A binder for this C40 family peptidase from Flavobacteriia faces a mixed surface. Leucines and aromatic rings, which favor burial away from water, lie beside polar groups that need hydrogen-bond partners once covered. The binder here is a nanobody, and both chains are numbered sequentially, without antibody-specific numbering. All structures and effects described are computed rather than measured.

Target: MTNIQLFLKNILLKRIVVSFFFSTIIFFNSFTQENSLLDTLKKANNSNQVDVLITYAKKYLGTPYRSAGTTPSGFDCSGFISFVFSNFGIPLVHSSYGMAEFGETVKLADIRPGDLMFFKGRNVNSSRIGHVAMVVDVKEDGIYFIHSSSSNGVIINNFKTSKYYIARYVTTKRLDFGQKFQKK

Starting nanobody: QVQLVESGGGLVQAGGSLKVSCAASGRGVSRSILAWFRQAPGKEREFVSGIGVHGGTQYADSVKGRFTISRDNTKNTVSLQMDSLKPEDTAVYYCAAIVWVVGRRRTFEPTDYWGQGTQVTVSS

Backbone model:
């Protein structure tokens, strides 16, 4: 076996090893580049997805109530929540009853910002959902939620100090969005 | 399916201005978040600016006060006006869209779409 044949064999082996490393590097880089646009938007704001929703919702504090309203000229309860989520392209139905079909049920003790609270309507003797609000803060002194109320328009109330809403409370739902973000 | 086509890139001197535009088409475009990203050679793609369905805007800190995003839902276009350009703004600029759909198990599942990009070069 000549020195030339040994040299050619070593060159061929080095080509195989280099090709294997390039393939590994390419796969790793492709994995890191599959982040969703929503995650990137959250990172650019230095806010999580929930904080962005809450900040946007608070821009509309003081907006008057309007039956069937879905715009900043006036909102009903589900129209406000639907409008806030629609700015981010999230397609919530304009119905508090329909919104309650989404997400996981959350115990009141486990409630956190971004959760949707659902309440009875005018008739406390009915089990029907007629009102919806979004949790904006949870403190030792209460659960703060933003909603369009028929009497005050878009306001923040404290659940702990509201006999009206305590008596009408039905359930809390935590929406599940961004399942593509399950990469840990 | 959403398609995005960027235009308006080019060469500009530092301190100059340039407008890039994106023509968007497909189901759900009017209900989508639209954004601009950029990628300089040897760097990761970075967020530049985004605009919500109702016109709420967001900007990266590096471009605040110099760049202005706008959308026209009648023409299905998103534009980025870039003023006071710096050599550091040199990149391929990508238009992006996110469309949410209701998935199985009543989840909200995002799909993101990307244009092919337009080159912006800022000479010193």
């Amino acid at each position: 076996m000549t020195n030339i044949q040994l040299f050619l064999k070593n060159i061929l082996l080095k080509r195989i090893v280099v090709s294997f490393f390039f393939s590994t590097i390419i796969f790793f880089n492709s994995f890191t580049q599959e982040n969703s646009l929503l995650d990137t938007l959250k990172k650019a704001n230095n806010s999580n997805q929930v904080d962005v929703l809450i900040t946007y919702a608070k821009k509309y504090l003081g907006t008057p109530y309007r039956s069937a309203g879905t715009t900043p000229s006036g909102f009903d309860c589900s129209g406000f929540i639907s409008f806030v989520f629609s700015n981010f392209g999230i397609p919530l139905v304009h119905s508090s009853y329909g919104m309650a079909e989404f997400g996981e049920t959350v115990k009141l003790a486990d409630i956190r910002p971004g959760d949707l609270m659902f309440f009875k309507g005018r008739n406390v003797n009915s089990s029907r959902i007629g009102h919806v609000a979004m949790v904006v803060d949870v403190k030792e002194d209460g659960i703060y939620f933003i909603h369009s109320s028929s009497s005050n328009g878009v306001i923040i109330n404290n659940f702990k100090t509201s006999k009206y809403y305590i008596a009408r409370y039905v359930t809390t739902k935590r929406l599940d969005f961004g399942q593509k973000f399950q990469k840990k | 399916q959403v398609q995005l086509v960027e235009s308006g890139g080019g060469l500009v001197q530092a301190g100059g201005s340039l407008k890039v535009s994106c023509a968007a088409s497909g189901r759900g475009v009017s209900r989508s978040i639209l954004a601009w990203f950029r990628q300089a050679p040897g760097k990761e793609r970075e967020f530049v600016s985004g605009i919500g369905v109702h016109g709420g805007t967001q900007y990266a800190d590096s471009v605040k006060g110099r760049f202005t995003i706008s959308r026209d839902n009648t023409k299905n276009t998103v534009s980025l006006q870039m003023d006071s350009l710096k050599p550091e703004d040199t990149a391929v600029y990508y238009c992006a869209a996110i469309v949410w759909v209701v998935g199985r198990r009543r989840t909200f599942e995002p799909t993101d779409y990307w244009g092919q990009g337009t080159q912006v070069t800022v000479s010193s």

Each mutant is built from, and compared with, the best sequence so far, called the working design. Edits always refer to nanobody residues.

## Mutant 1: CDR2 and CDR3

With p.Gly56Val and p.Thr107Ser, the modelled interface improves. Gly56 only grazes target Asn87, whereas valine packs against it and target Tyr56 in a shifted pose. Residue 107 keeps its contact with target Asp176. Added packing is a plausible explanation, though the edits are not tested separately. Both carry forward.

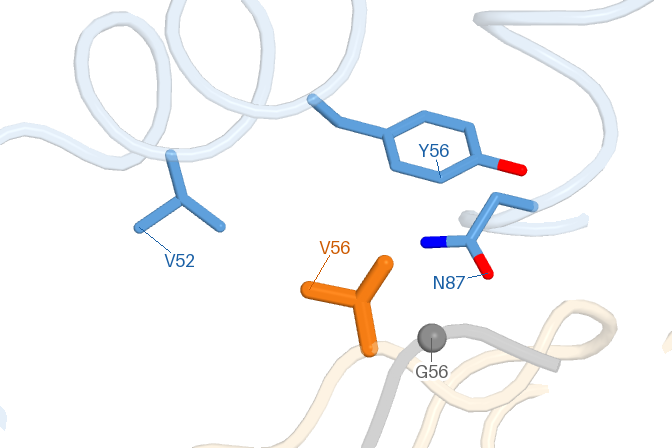
p.Gly56Val near target Val52, Tyr56 and Asn87, with the old side chain gray, the new one orange and target residues blue. Throughout, dashed lines are the polar contacts of just the one model drawn; the description keeps to bonds found in a majority of the models.

## Mutant 2: CDR3

Predicted affinity falls sharply with p.Ala96Tyr and p.Ser107Gly. Ala96 rests against target Leu37, but tyrosine finds no steady partner, and Gly107 hardly reaches target Asp176. The nanobody binds in a different modelled pose, perhaps because the ring cannot fit where a methyl group did. Neither edit is kept.

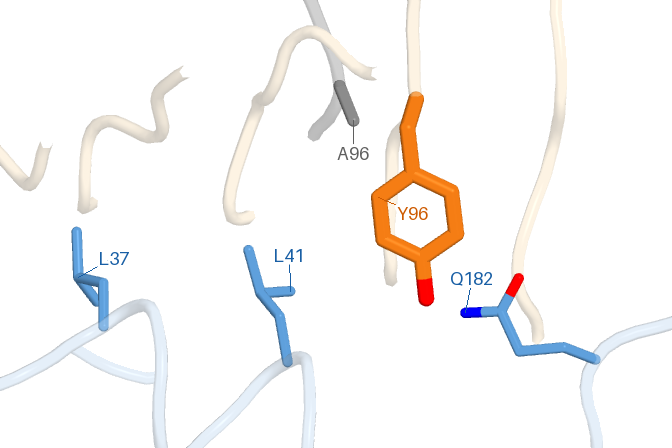
p.Ala96Tyr with target Leu37, Leu41 and Gln182.

## Mutant 3: CDR1 and CDR3

The pair p.Ala35Leu and p.Arg106His is expected to help. Leucine reaches target Leu37, adding a hydrophobic contact that alanine lacks. His106 replaces arginine's salt bridge to target Glu101 with a hydrogen bond and still packs on Glu101 and Phe102. The pose shifts, and nanobody Trp100 loses its hydrogen bond to the target Phe88 backbone. Both edits join the working design.

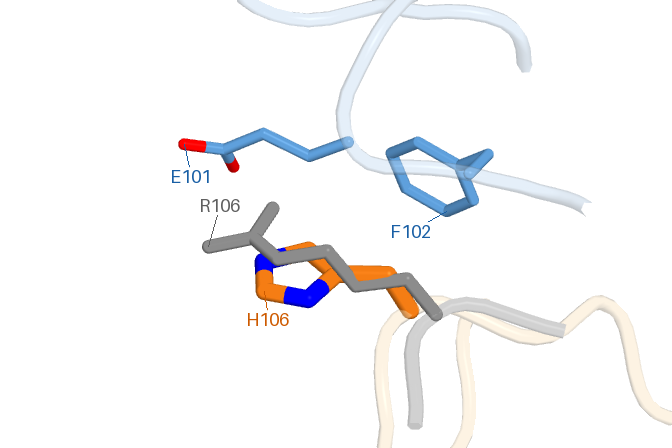
p.Arg106His beside target Glu101 and Phe102.

## Mutant 4: CDR2 and CDR3

The modelled interface deteriorates with p.Val56Ser and p.Phe108Trp. Serine trades packing on target Asn87 for a hydrogen bond. Tryptophan keeps phenylalanine's hydrophobic partners and adds target Phe177 and hydrogen bonds to the Pro91 and Asp176 backbones. However, the pose shifts, and nanobody His54, Gln58 and Val102 each lose a packing contact. Those losses may outweigh the gains, and the working design stands.

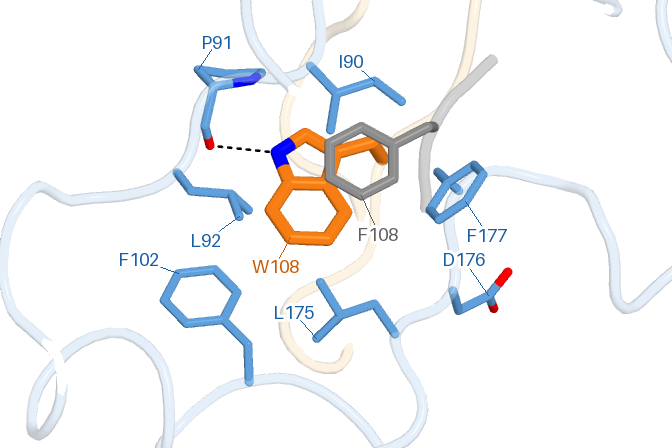
p.Phe108Trp among target Ile90, Pro91, Leu92, Phe102, Leu175, Asp176 and Phe177.

## Mutant 5: CDR1 and CDR3

Together, p.Leu35Ile and p.Ala97Pro are expected to hurt badly. Leu35 packs on target Leu37 and Ala97 brushes it, but the mutant has no reliable pose to inspect. Proline removes a backbone NH and isoleucine branches closer to the backbone, so either might disturb the base of the loops. Both are dropped.

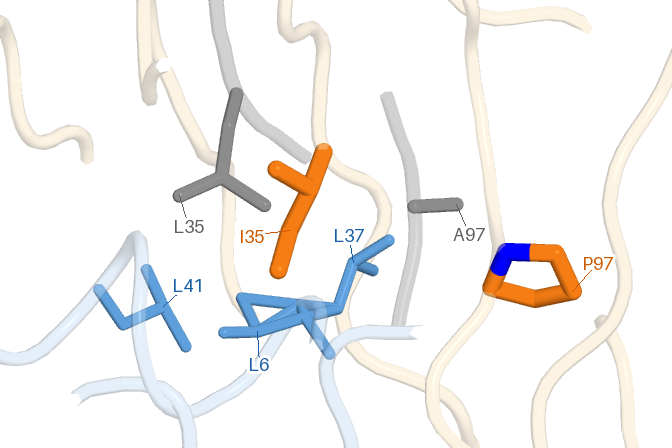
p.Leu35Ile and p.Ala97Pro with target Leu6, Leu37 and Leu41.

## Mutant 6: CDR3

After p.Val102Ile and p.Ser107Asn, predicted affinity holds roughly steady. Despite a shift in pose, isoleucine packs on target Phe102 as valine does, and asparagine, like serine, only skims that ring. The larger side chains appear to add little, so the working design stays.

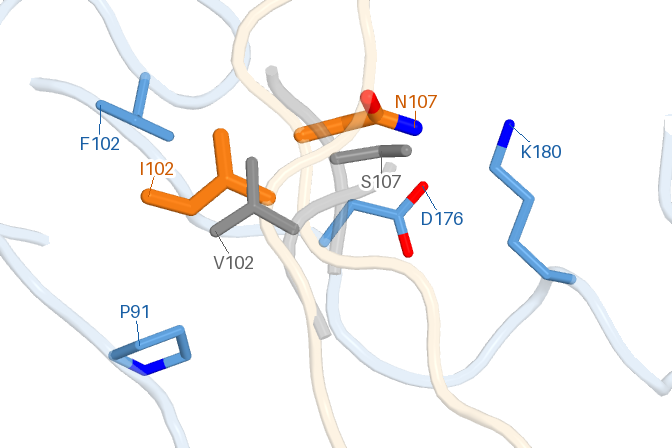
p.Val102Ile and p.Ser107Asn near target Pro91, Phe102, Asp176 and Lys180.

## Mutant 7: CDR1 and CDR2

With p.Ile33Val and p.His54Phe, the modelled interface deteriorates severely, and no dependable pose emerges. In the working design, Ile33 packs on target Phe88, while His54 hydrogen-bonds to target Ser86 and the Phe83 backbone. Valine shortens the first side chain, and phenylalanine lacks the ring nitrogens that make histidine's bonds. Either change could be responsible, and neither is kept.

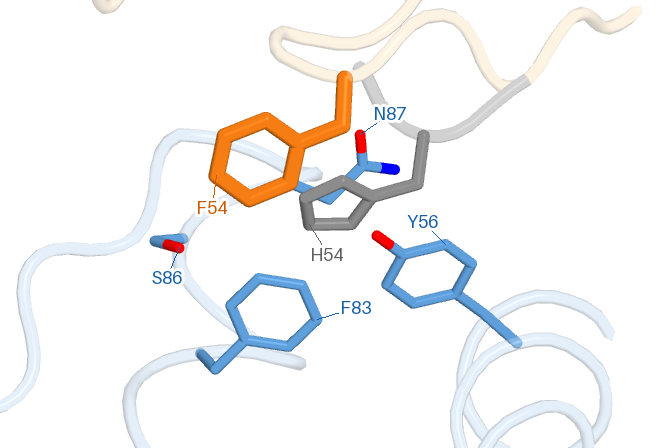
p.His54Phe with target Tyr56, Phe83, Ser86 and Asn87.

## Mutant 8: CDR2

Combining p.His54Phe with p.Val56Asn makes predicted affinity fall steeply. His54 and Val56 both pack against target Tyr56 and Asn87, but their replacements leave the pose unresolved. Two large losses now share Phe54, suggesting that this position needs a polar ring, although the edit is never tested alone. The mutant is set aside.

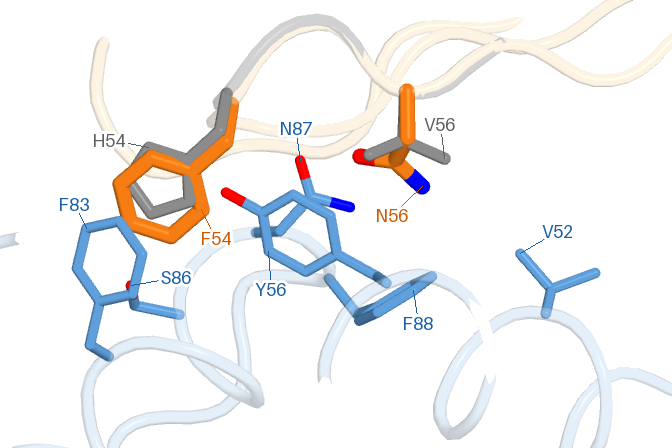
p.His54Phe and p.Val56Asn laid onto the earlier design's pose, with target Val52, Tyr56, Phe83, Ser86, Asn87 and Phe88.

## Mutant 9: CDR2 and CDR3

Predicted affinity rises with p.Gly50Gln and p.Pro110Ser. Gly50 has no steady contact, whereas glutamine's long side chain brings an amide within hydrogen-bonding reach of target Gln49. Residue 110 stays peripheral, exchanging a faint touch on target Lys180 for one on Leu38. Nanobody Phe47 also gains packing on target Ala44. The new bond may contribute, and both edits carry forward.

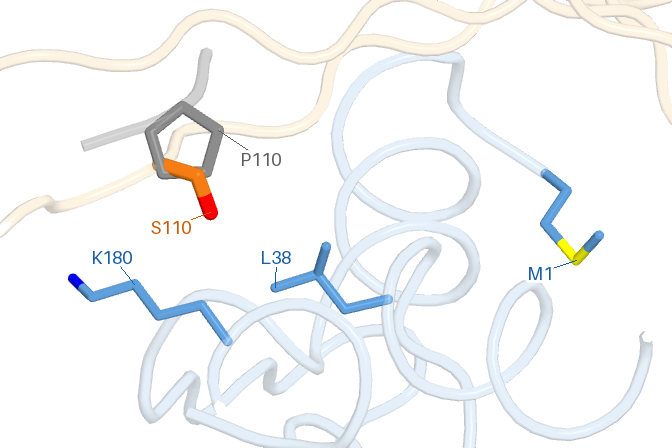
p.Pro110Ser with target Met1, Leu38 and Lys180.

## Mutant 10: CDR2 and CDR3

The edits p.Gly52Leu and p.Glu109Lys are expected to hurt greatly. Leucine packs on target Asn87 and Phe88, where glycine only grazes Asn87. Yet the pose shifts, and nanobody Val53 loses a backbone hydrogen bond to Asn87 while Val56 loses its packing there. Crowding is a possible cause. Residue 109 has no steady contact with either charge, so contacts cannot explain its role. Both edits are discarded.

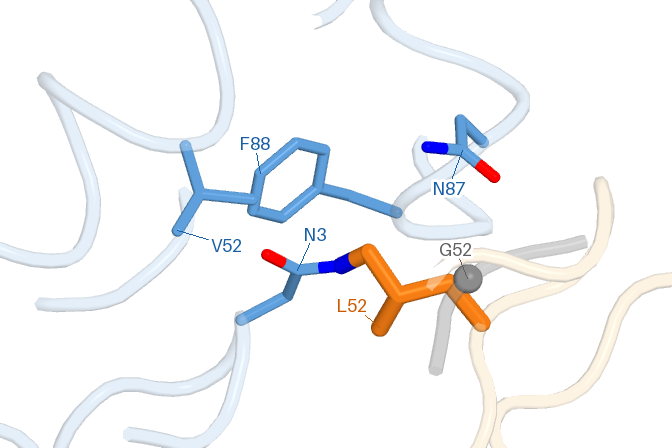
p.Gly52Leu near target Asn3, Val52, Asn87 and Phe88.

## Mutant 11: CDR3

The modelled interface is essentially unchanged by p.Ile98Leu and p.Glu109Asp. Leucine takes over isoleucine's contact with target Leu37, though nanobody Ala96 loses its own, and residue 109 still has no steady partner. These conservative swaps seem tolerated but are not adopted.

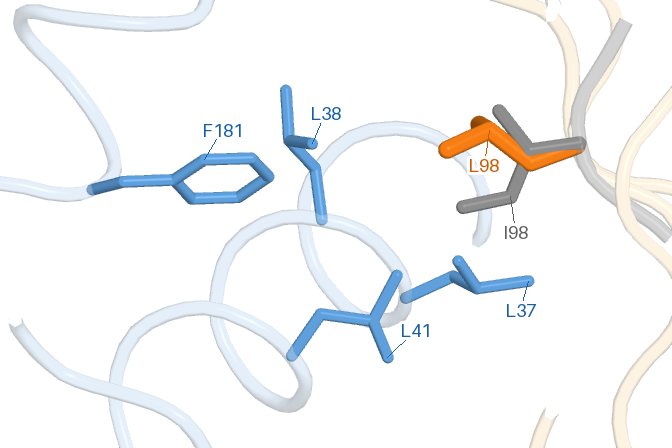
p.Ile98Leu with target Leu37, Leu38, Leu41 and Phe181.

## Mutant 12: CDR2 and CDR3

Under p.Val56Asn and p.His106Ile, predicted affinity falls. Asparagine keeps valine's contact with target Tyr56 but loses Asn87. Isoleucine still packs on target Glu101 and Phe102 but cannot donate histidine's hydrogen bond. Nanobody Ile33 and His54 also lose contacts. Each edit plausibly puts the wrong polarity at its position, and neither is retained.

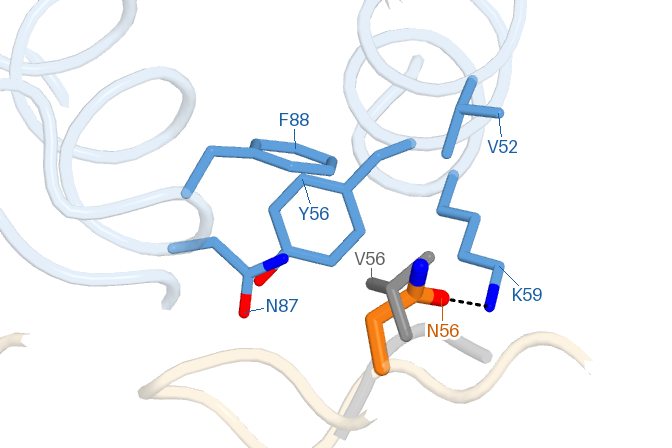
p.Val56Asn near target Val52, Tyr56, Lys59, Asn87 and Phe88.

## Mutant 13: CDR2 and CDR3

The modelled interface deteriorates drastically with p.Val53Gln and p.Tyr113Asp, leaving no trustworthy pose. Val53 packs on target Asn87 and hydrogen-bonds to it through its backbone, while Tyr113 has no steady target contact. Glutamine might unsettle CDR2, or aspartate might weaken the support for CDR3, but the contacts cannot decide. The working design remains.

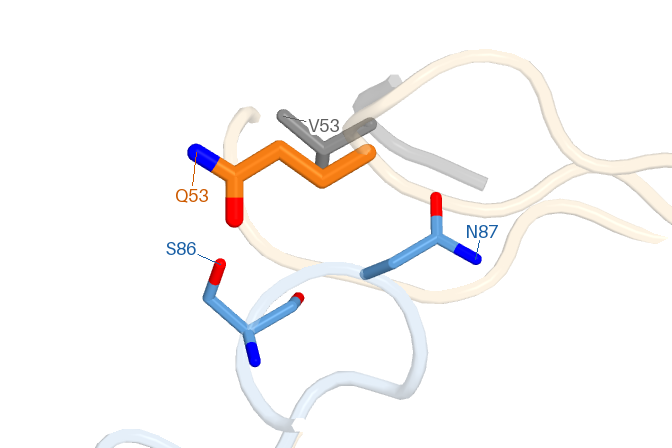
p.Val53Gln beside target Ser86 and Asn87.

## Mutant 14: CDR2 and CDR3

Introducing p.Gly52Ser and p.Phe108Leu is expected to hurt. Serine gains a hydrogen bond to target Asn87, but nanobody Val53 loses one there, and His54 lets go of target Ser86. As with Leu52, a side chain here may disrupt its neighbors. Leu108 reaches the same target residues as phenylalanine, though it may fill the space less well. Both edits are dropped.

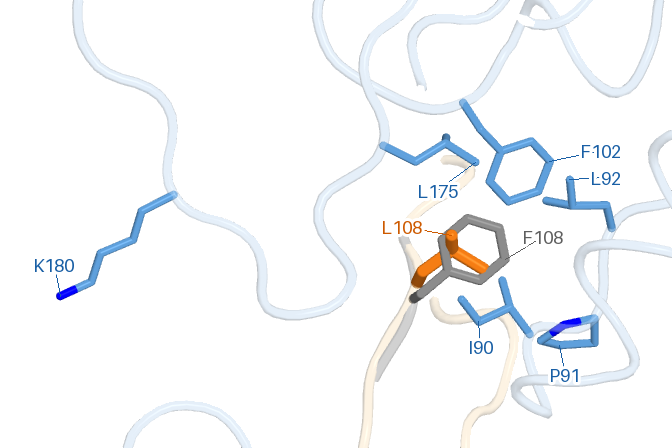
p.Phe108Leu among target Ile90, Pro91, Leu92, Phe102, Leu175 and Lys180.

## Mutant 15: CDR2

With p.Val53Ile and p.Gly55Pro, predicted affinity falls. Isoleucine preserves valine's packing and backbone bonds to target Asn87, and proline, like glycine, scarcely touches it. The shifted pose adds hydrogen bonds to Asn87 but costs nanobody His54 its packing on target Ser86, and Ala96 its packing on target Leu37. Proline may strain the loop, though the contacts give no clear answer. Neither edit is kept.

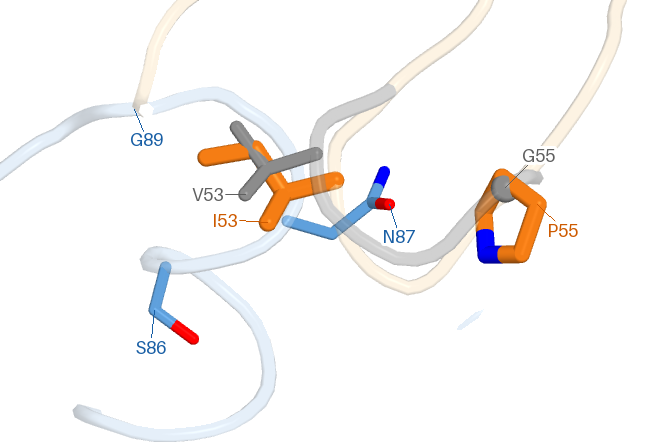
p.Val53Ile and p.Gly55Pro with target Ser86, Asn87 and Gly89, the old binder laid onto the new pose.

## What this target wants

The best design is mutant 9, which carries p.Ala35Leu, p.Gly50Gln, p.Gly56Val, p.Arg106His, p.Thr107Ser and p.Pro110Ser. Its predicted interface is confidently modelled and far better than the starting one.

Final nanobody: QVQLVESGGGLVQAGGSLKVSCAASGRGVSRSILLWFRQAPGKEREFVSQIGVHGVTQYADSVKGRFTISRDNTKNTVSLQMDSLKPEDTAVYYCAAIVWVVGRRHSFESTDYWGQGTQVTVSS

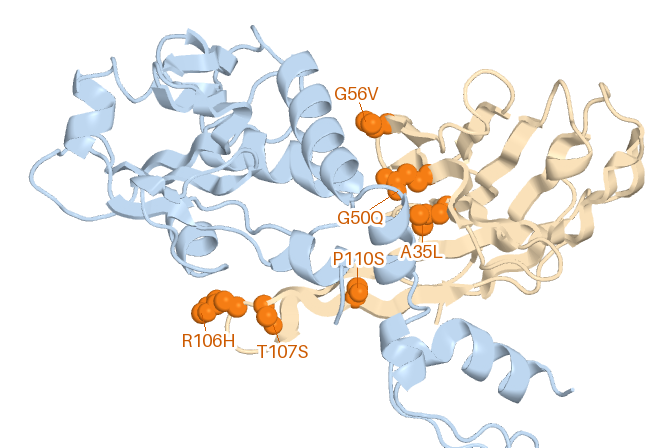
The final complex, with the target pale blue, the nanobody pale orange and side chains that differ from the start as orange spheres.

Because every edit comes paired with another, single-position preferences are inferences. The predictions favor hydrophobic cover for two patches. Nanobody Leu35, Phe37, Phe47, Ala96, Ile98 and Trp114 surround target Leu37 and Leu41, with Leu35 on Leu41 in the final model. Nanobody Trp100, Val102 and Phe108 cover the region around target Ile90, Pro91 and Phe102, where mutants with a larger or smaller residue 108 fare worse.

Polar target groups appear to want well-placed partners: nanobody Gln50 and Gln58 for target Gln49, His54 for target Tyr56 and Ser86, and His106 for target Glu101. Around target Asn87, the predictions favor the Val53 backbone bonds, nonpolar Val56, and glycines at nanobody positions 52 and 55.

They argue against bulk at nanobody position 96, a nonpolar ring at 54, prolines at 55 or 97, and new contacts that come at the expense of established ones nearby.